A protein surface rich in carboxylates and amides is comfortable in water, so a binder must replace the hydrogen bonds it displaces and make good use of the few hydrocarbon side chains on offer. That is the problem at this largely helical site on an HTH cro/C1-type domain-containing protein from Christensenella, and the binder facing it is a 115-residue nanobody. Every structure here is a model, and every verdict on binding comes from computed interface scores rather than from experiment.

The target sequence: MVMKKFKLLRLKMYDQDITQEDIAQHIANVLNNTCSISHISDLFNGRSSWRMDEAYAVLDLLKVPHSELHKYFPKDGERSCFVQI

The starting nanobody: QVQLQESGGGLVQAGGSLRLSCAVSGIISSDSTRYWYRQAPGKQRELVAIILRNGVINYADSAKGRFTISRDNTKNTVYLQMDNLKPEDTAVYYCNARERLVYYWGQGTQVTVSS

Co-folded model of the target and the binder:
């Protein structure tokens, strides 16, 4: 069984028609550095950890208040319907 | 069915300005994500600017401070204001619209900046 990490974040992106490529472009734009698609893929699949500045930039892109960080970027990224912690 | 048509290209001297327009015909959301790309001869197509469905705007480094993307949702038209043009801006400029996983491309408009 394979569960997608960051389910709520992914649903918010779908609702706003925002892709992982859009996320990469936004992070690169606002943080004045490069942000590759492979880096974003690593973040969404849990192979790398989100930095706080990256997470806040994503919330800004989605027009989500920073106070909701924990909702979209939970510890370890899991929002599984099969596992609750 | 969905068609994008760029206009406003041409020949301009360095330091000058051009405003590109991209009109859309067919059934697509007027607030769908819009892109401007450019491709110089012998080079890969590169991103210039994005305006996302929710209105967020991003620019490539080469465009920051000189180019401005905007749109008029009532006319289903996106614009690229290009100021302080340089010879390296010479390229065919393409607009693109994305709705979900479907991409629509325009035919392109030539921009030539003479020194």
């Amino acid at each position: 069984m394979v569960m997608k990490k960051f389910k709520l974040l992914r649903l918010k992106m779908y609702d706003q028609d925002i892709t992982q490529e859009d996320i990469a472009q936004h992070i690169a734009n606002v943080l004045n550095n490069t942000c590759s698609i492979s880096h974003i893929s690593d973040l969404f699949n849990g192979r790398s950890s989100w930095r706080m500045d990256e997470a806040y930039a994503v919330l800004d892109l989605l027009k989500v208040p920073h106070s909701e960080l924990h909702k979209y970027f939970p510890k370890d990224g899991e929002r599984s319907c099969f596992v609750q912690i | 069915q969905v068609q994008l048509q760029e206009s406003g290209g041409g020949l301009v001297q360095a330091g000058g300005s051009l405003r590109l327009s991209c009109a859309v015909s067919g059934i697509i959301s007027s607030d769908s994500t819009r892109y401007w790309y450019r491709q110089a001869p012998g080079k890969q197509r590169e991103l210039v600017a994005i305006i996302l469905r929710n209105g967020v705007i991003n620019y490539a480094d080469s465009a920051k401070g000189r180019f401005t993307i905007s749109r008029d949702n009532t006319k289903n038209t996106v614009y690229l204001q290009m100021d302080n043009l340089k010879p390296e801006d010479t390229a065919v400029y393409y607009c693109n619209a994305r709705e979900r996983l479907v991409y629509y491309w325009g035919q392109g408009t030539q921009v030539t900046v003479s020194s």

Numbering is sequential along each chain, with no antibody scheme applied. At the outset, the nanobody's CDR2 lies across the target's Gln16, Asp22, Gln25, His26, Asn29, Leu61 and Lys63. From CDR1, Tyr35 hydrogen-bonds to target Asp22, while Arg98 and Arg100 of CDR3 reach the region around target Asp17. Substitutions are always in the nanobody, and each round is made on the current lead, the best design so far.

The first round changes leucine 52 to tyrosine and tyrosine 59 to leucine, both in CDR2, and predicted affinity is higher. Tyr52 keeps the leucine's contacts with target Asp22 and Leu61 and extends to Ile18, plausibly covering more nonpolar surface. Where Tyr59 only grazed target Asn29, Leu59 makes a backbone hydrogen bond to it, and the binder's Arg100 gains a salt bridge to target Asp17. Either substitution could be responsible, and both are carried forward.

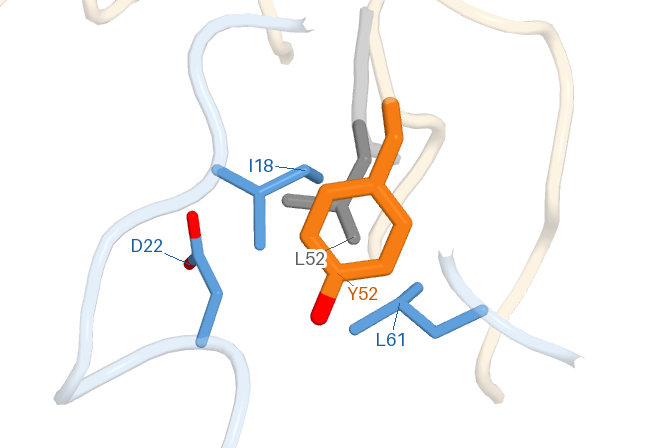
Leucine 52 to tyrosine beside target Ile18, Asp22 and Leu61, with the old side chain gray, the new one orange and target residues blue. The close-ups each come from a single predicted structure, whose polar contacts are dashed; the text goes by what most predictions agree on, which may be fewer bonds.

Next come tyrosine 52 to serine and arginine 53 to leucine. The variant is far less likely to bind, by the model, which cannot place it with confidence. Arg53 only brushed target Asp15, Gln16 and Asp17, so I suspect the loss of the ring, as serine is too small to span target Ile18, Asp22 and Leu61.

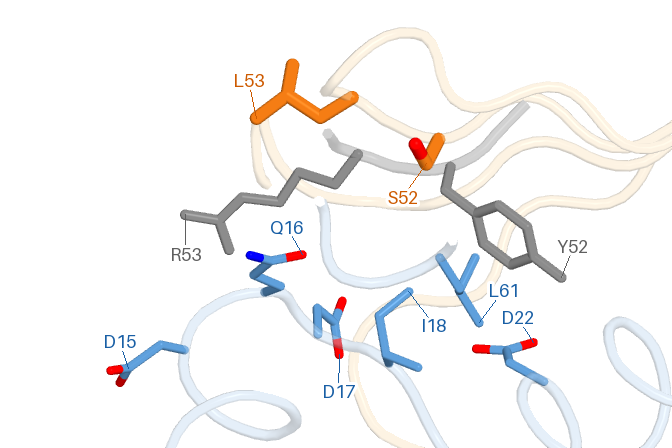
Tyrosine 52 to serine and arginine 53 to leucine, laid onto the earlier pose, near target Asp15, Gln16, Asp17, Ile18, Asp22 and Leu61.

With asparagine 54 to arginine and leucine 59 to histidine, predicted affinity is essentially unchanged. Arg54 rests against target Gln16 and Lys63 but gives up the asparagine's hydrogen bonds to them and to the Leu61 backbone. His59 keeps the main-chain bond to target Asn29. Small gains elsewhere may offset the losses, and the current lead stays.

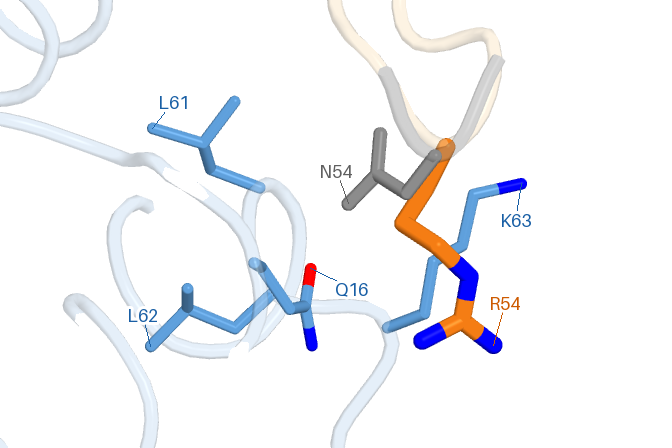
Asparagine 54 to arginine, with target Gln16, Leu61, Leu62 and Lys63.

Tyrosine 52 to glutamate, paired with arginine 100 to phenylalanine, scores far below the current lead. No reliable pose emerges, so any explanation is inference. Glutamate would bring a negative charge up to target Asp22, and phenylalanine can reproduce neither the arginine's salt bridge to target Asp17 nor its side-chain hydrogen bonding.

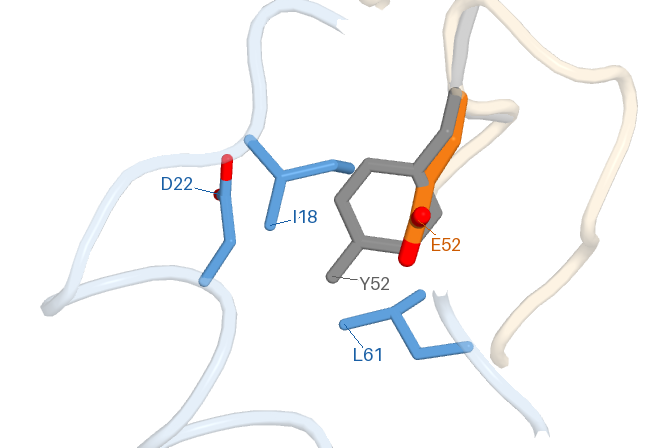
Tyrosine 52 to glutamate, laid onto the earlier pose, beside target Ile18, Asp22 and Leu61.

Changing arginine 53 to tryptophan and leucine 59 to arginine is predicted to weaken binding. The nanobody adopts a different pose, with Trp53 against target Lys63, Val64 and Pro65, away from the stretch around Gln16 that the arginine skirted. Arg59 loses the hold on target Asn29. The indole's new contacts apparently do not repay the rearrangement.

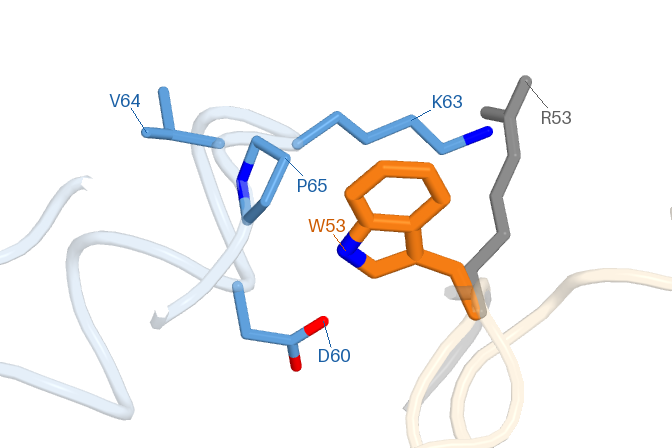
Arginine 53 to tryptophan, with the old binder laid onto the new pose, near target Asp60, Lys63, Val64 and Pro65.

The following round takes tyrosine 52 to threonine and arginine 100 to glycine. Predicted affinity is much lower, and the model settles on no trustworthy arrangement. The ring over target Ile18 and Leu61 and the positive charge at target Asp17 disappear together, so their costs cannot be separated.

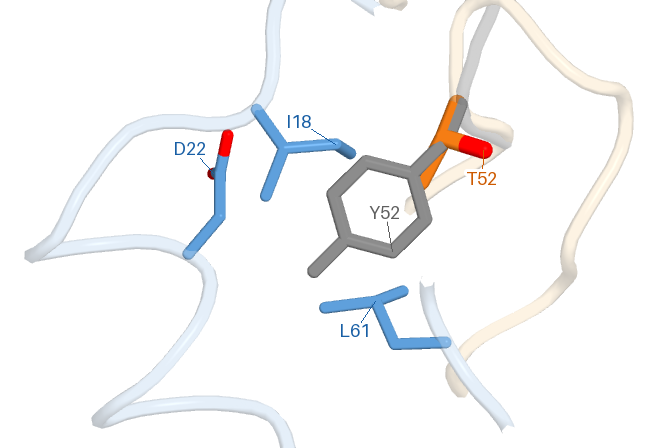
Tyrosine 52 to threonine, laid onto the earlier pose, with target Ile18, Asp22 and Leu61.

Arginine 53 to tyrosine with leucine 101 to aspartate leaves the nanobody less likely to bind, by the model. Tyr53 makes firmer contact with target Asp17 than the arginine did, and CDR3 position 101 has no persistent partner either way. The contacts do not explain the drop, though making the binder more negative near an acidic patch may contribute.

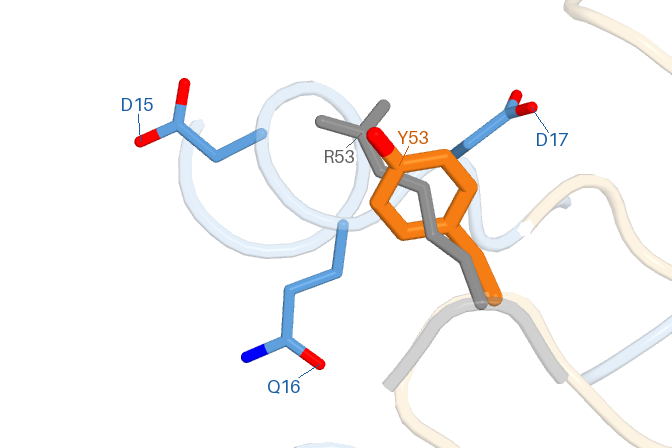
Arginine 53 to tyrosine, near target Asp15, Gln16 and Asp17.

In CDR1, threonine 33 to valine and tyrosine 35 to arginine together are predicted to strengthen binding. Position 33 just skims target Asp17 before and after, whereas Arg35 replaces a neutral hydrogen bond to target Asp22 with a salt bridge. That charge pairing is the likelier cause, although it is not tested alone. The binder's framework Lys64 loses its hydrogen bond to target Asn29, but both substitutions enter the current lead.

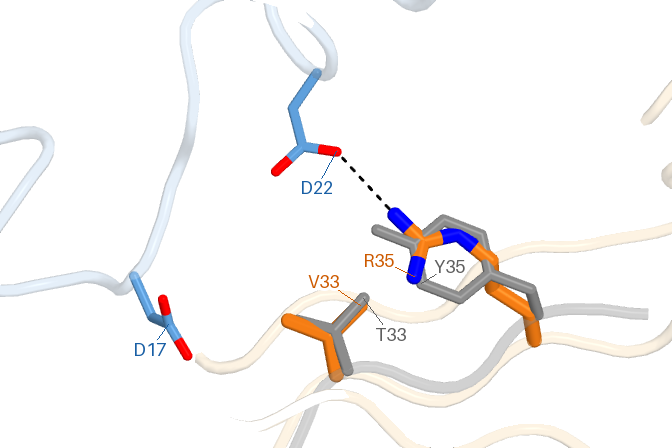
Tyrosine 35 to arginine and threonine 33 to valine, with target Asp17 and Asp22.

Tyrosine 52 to histidine and glutamate 99 to tyrosine give a design that scores far below the current lead. His52 still meets target Asp22 and Leu61, and position 99 remains on the fringe of target Asp17. However, the binder's Arg100 lets go of target Tyr14, and its Asn54 loses packing against target Gln16. A smaller, more polar ring at 52 or new bulk in CDR3 might be unsettling the neighbours.

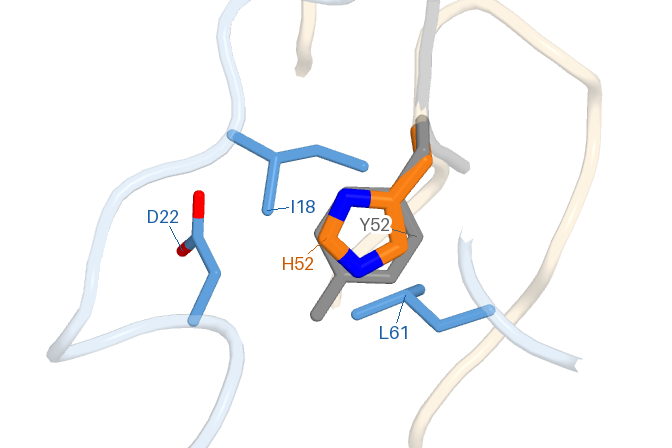
Tyrosine 52 to histidine, beside target Ile18, Asp22 and Leu61.

After valine 33 to tyrosine and isoleucine 50 to valine, predicted affinity is lower. Tyr33 makes only glancing contact with target Asp22 and Gln25, and Val50 loses the isoleucine's faint touch on Gln25. More tellingly, the salt bridges from binder Arg35 to target Asp22 and from binder Arg100 to target Asp17 vanish. The large ring may be crowding this charged region.

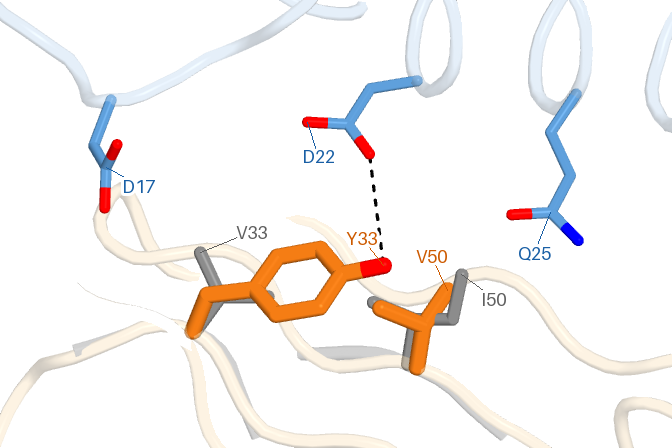
Valine 33 to tyrosine and isoleucine 50 to valine, with target Asp17, Asp22 and Gln25.

Asparagine 58 to tyrosine plus arginine 100 to alanine is predicted to weaken binding greatly. Tyr58 lies against target Gln25 and Asn29 but forfeits the hydrogen bond to His26. Ala100 scarcely reaches target Asp17, where the arginine made a salt bridge and a backbone hydrogen bond while also engaging Tyr14. Tyr52 is still present, so the ring evidently cannot make up for these losses.

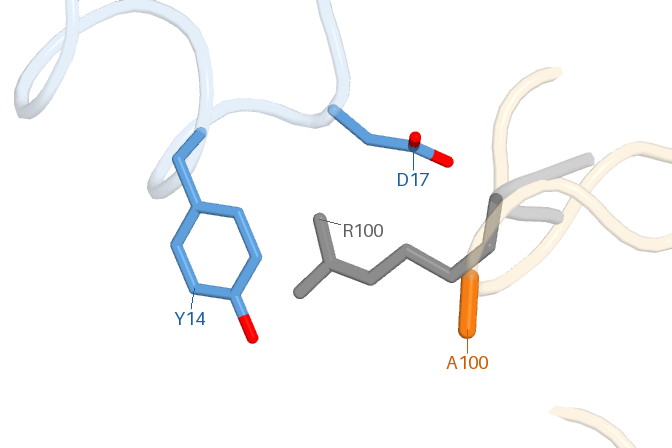
Arginine 100 to alanine, with target Tyr14 and Asp17.

When leucine 59 goes to phenylalanine and arginine 98 to glycine, the model finds binding far less likely. Phe59 preserves the backbone bond to target Asn29, which points to position 98. The arginine there bridged target Asp17 and Asp22 and hydrogen-bonded to the Asp17 backbone, and glycine does none of this. A new salt bridge from binder Arg53 to Asp17 does not rescue the design.

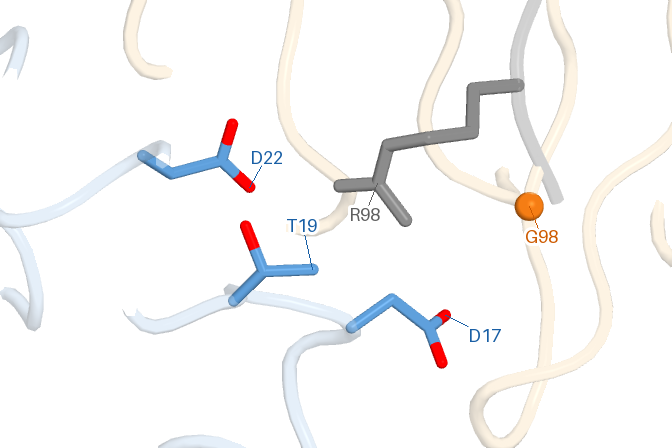
Arginine 98 to glycine, near target Asp17, Thr19 and Asp22.

Asparagine 54 to serine, together with glutamate 99 to glutamine, scores below the current lead. Ser54 retains the hydrogen bond to the target's Leu61 backbone but loses Gln16 and Lys63, perhaps because it fills too little space. Gln99 stays peripheral, yet the flanking Arg98 and Arg100 both lose their salt bridges to target Asp17, so either substitution may matter.

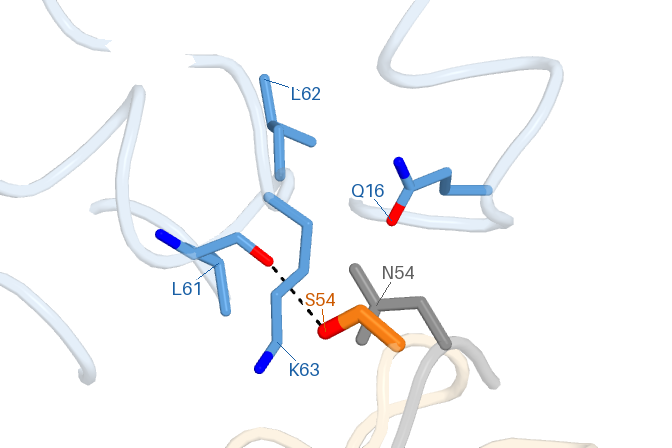
Asparagine 54 to serine, with target Gln16, Leu61, Leu62 and Lys63.

Combining isoleucine 50 to valine with asparagine 54 to threonine makes predicted affinity higher. Thr54 keeps the bond to the target's Leu61 backbone and nestles against Gln16, Leu62 and Lys63, though the other hydrogen bonds of the asparagine go. Its methyl group plausibly supplies packing that serine lacks. Val50 has no lasting contact, while binder Arg35 and Asn58 gain hydrogen bonds to target Gln25 and Asn29, respectively. Both substitutions are kept, and the valine's presence here casts suspicion on Tyr33 in its earlier pairing.

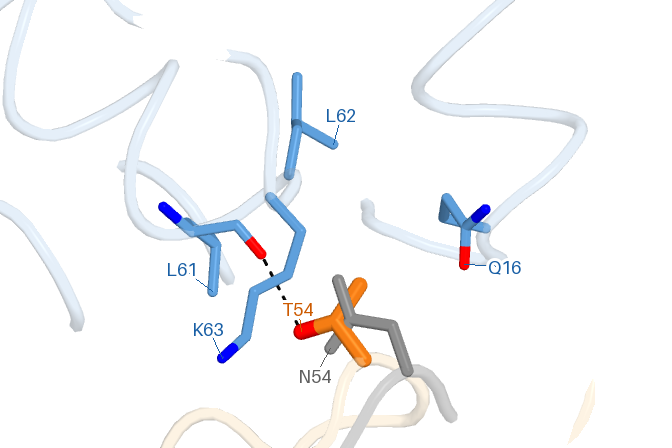
Asparagine 54 to threonine, with target Gln16, Leu61, Leu62 and Lys63.

Valine 56 to tyrosine and leucine 59 to tyrosine make the nanobody much less likely to bind, by the model. Tyr56 adds target His26 and Asp60 to the valine's contacts with Leu61 and Lys63, but Tyr59 loses the backbone bond to target Asn29, and binder Arg100 sits less closely on target Asp17. The extra bulk may be shifting CDR2, although the contacts hardly account for so large a fall.

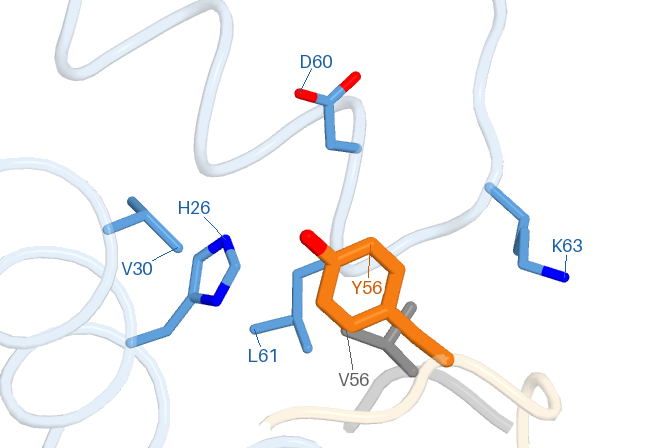
Valine 56 to tyrosine, among target His26, Val30, Asp60, Leu61 and Lys63.

With arginine 98 to threonine and arginine 100 to leucine, predicted affinity is far lower. Thr98 only grazes target Asp17, and Leu100 keeps just a backbone hydrogen bond to it, so CDR3 has no salt bridges left. Binder Arg53 steps in at Asp17 and Leu101 leans on target Tyr14, but these seem poor replacements for the arginines.

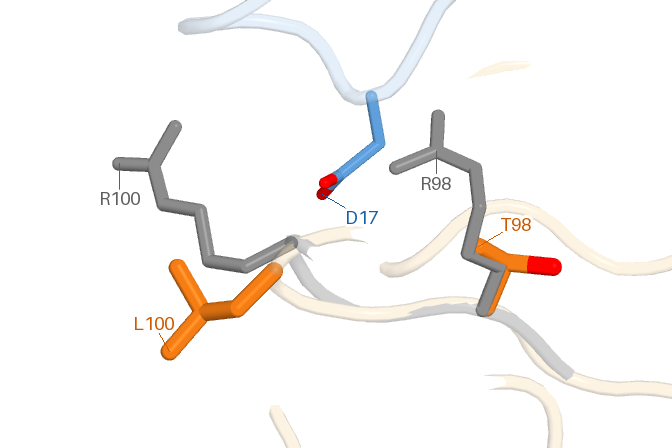
Arginine 100 to leucine and arginine 98 to threonine near target Asp17, with the old binder laid onto the new pose.

Leucine 59 to tyrosine with glutamate 99 to arginine is predicted to weaken binding. This time Tyr59 holds the backbone bond to target Asn29. Arg99 forms a salt bridge to target Asp17, but binder Arg100 loses its own, and Arg35 loses its hydrogen bond to target Gln25. The added arginine appears to compete with its neighbour for the same carboxylate.

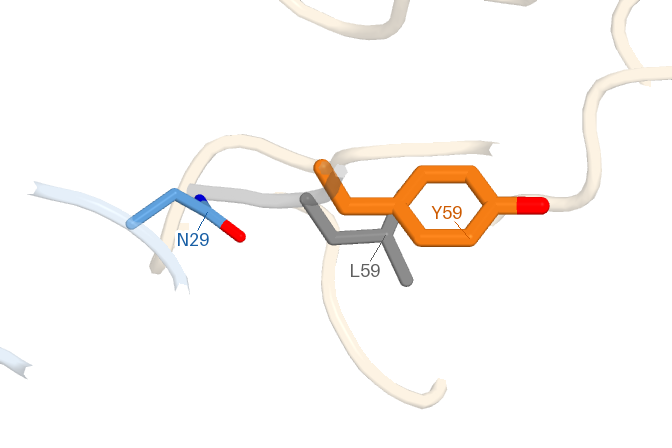
Leucine 59 to tyrosine, beside target Asn29.

The best design overall is therefore the one from the fourteenth round, carrying Val33, Arg35, Val50, Tyr52, Thr54 and Leu59. It scores far above the starting nanobody, and its interface is modelled with confidence.

Its sequence: QVQLQESGGGLVQAGGSLRLSCAVSGIISSDSVRRWYRQAPGKQRELVAVIYRTGVINLADSAKGRFTISRDNTKNTVYLQMDNLKPEDTAVYYCNARERLVYYWGQGTQVTVSS

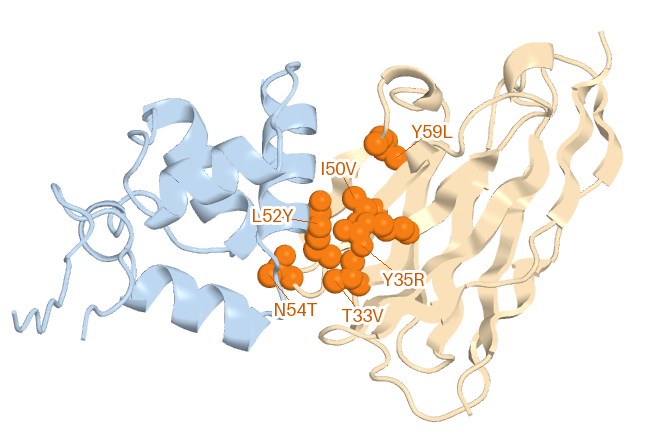
The final complex, with the target pale blue, the binder pale orange and side chains that differ from the start as orange spheres.

For this target, the predictions favor well-placed positive charge at Asp17 and Asp22, supplied by the binder's Arg35, Arg98 and Arg100, with the last also reaching target Tyr14. Beside these they favor a large, mostly nonpolar side chain at binder position 52, where tyrosine covers target Ile18, Asp22 and Leu61. The rest of CDR2 seems best served by modest side chains: threonine at 54 to pack and hydrogen-bond around target Leu61 to Lys63, valine at 56, and asparagine at 58 for target His26 and Asn29. Position 59 binds Asn29 through its backbone and seems more permissive, with leucine in the best design.

The predictions disfavor removing either CDR3 arginine, putting small, polar or acidic residues at 52, adding aromatic bulk at 33, 53 or 56, and crowding another arginine in at 99. Because the substitutions all come in pairs, each of these preferences remains an inference, firmest where several rounds agree, as they do at 52, 98 and 100.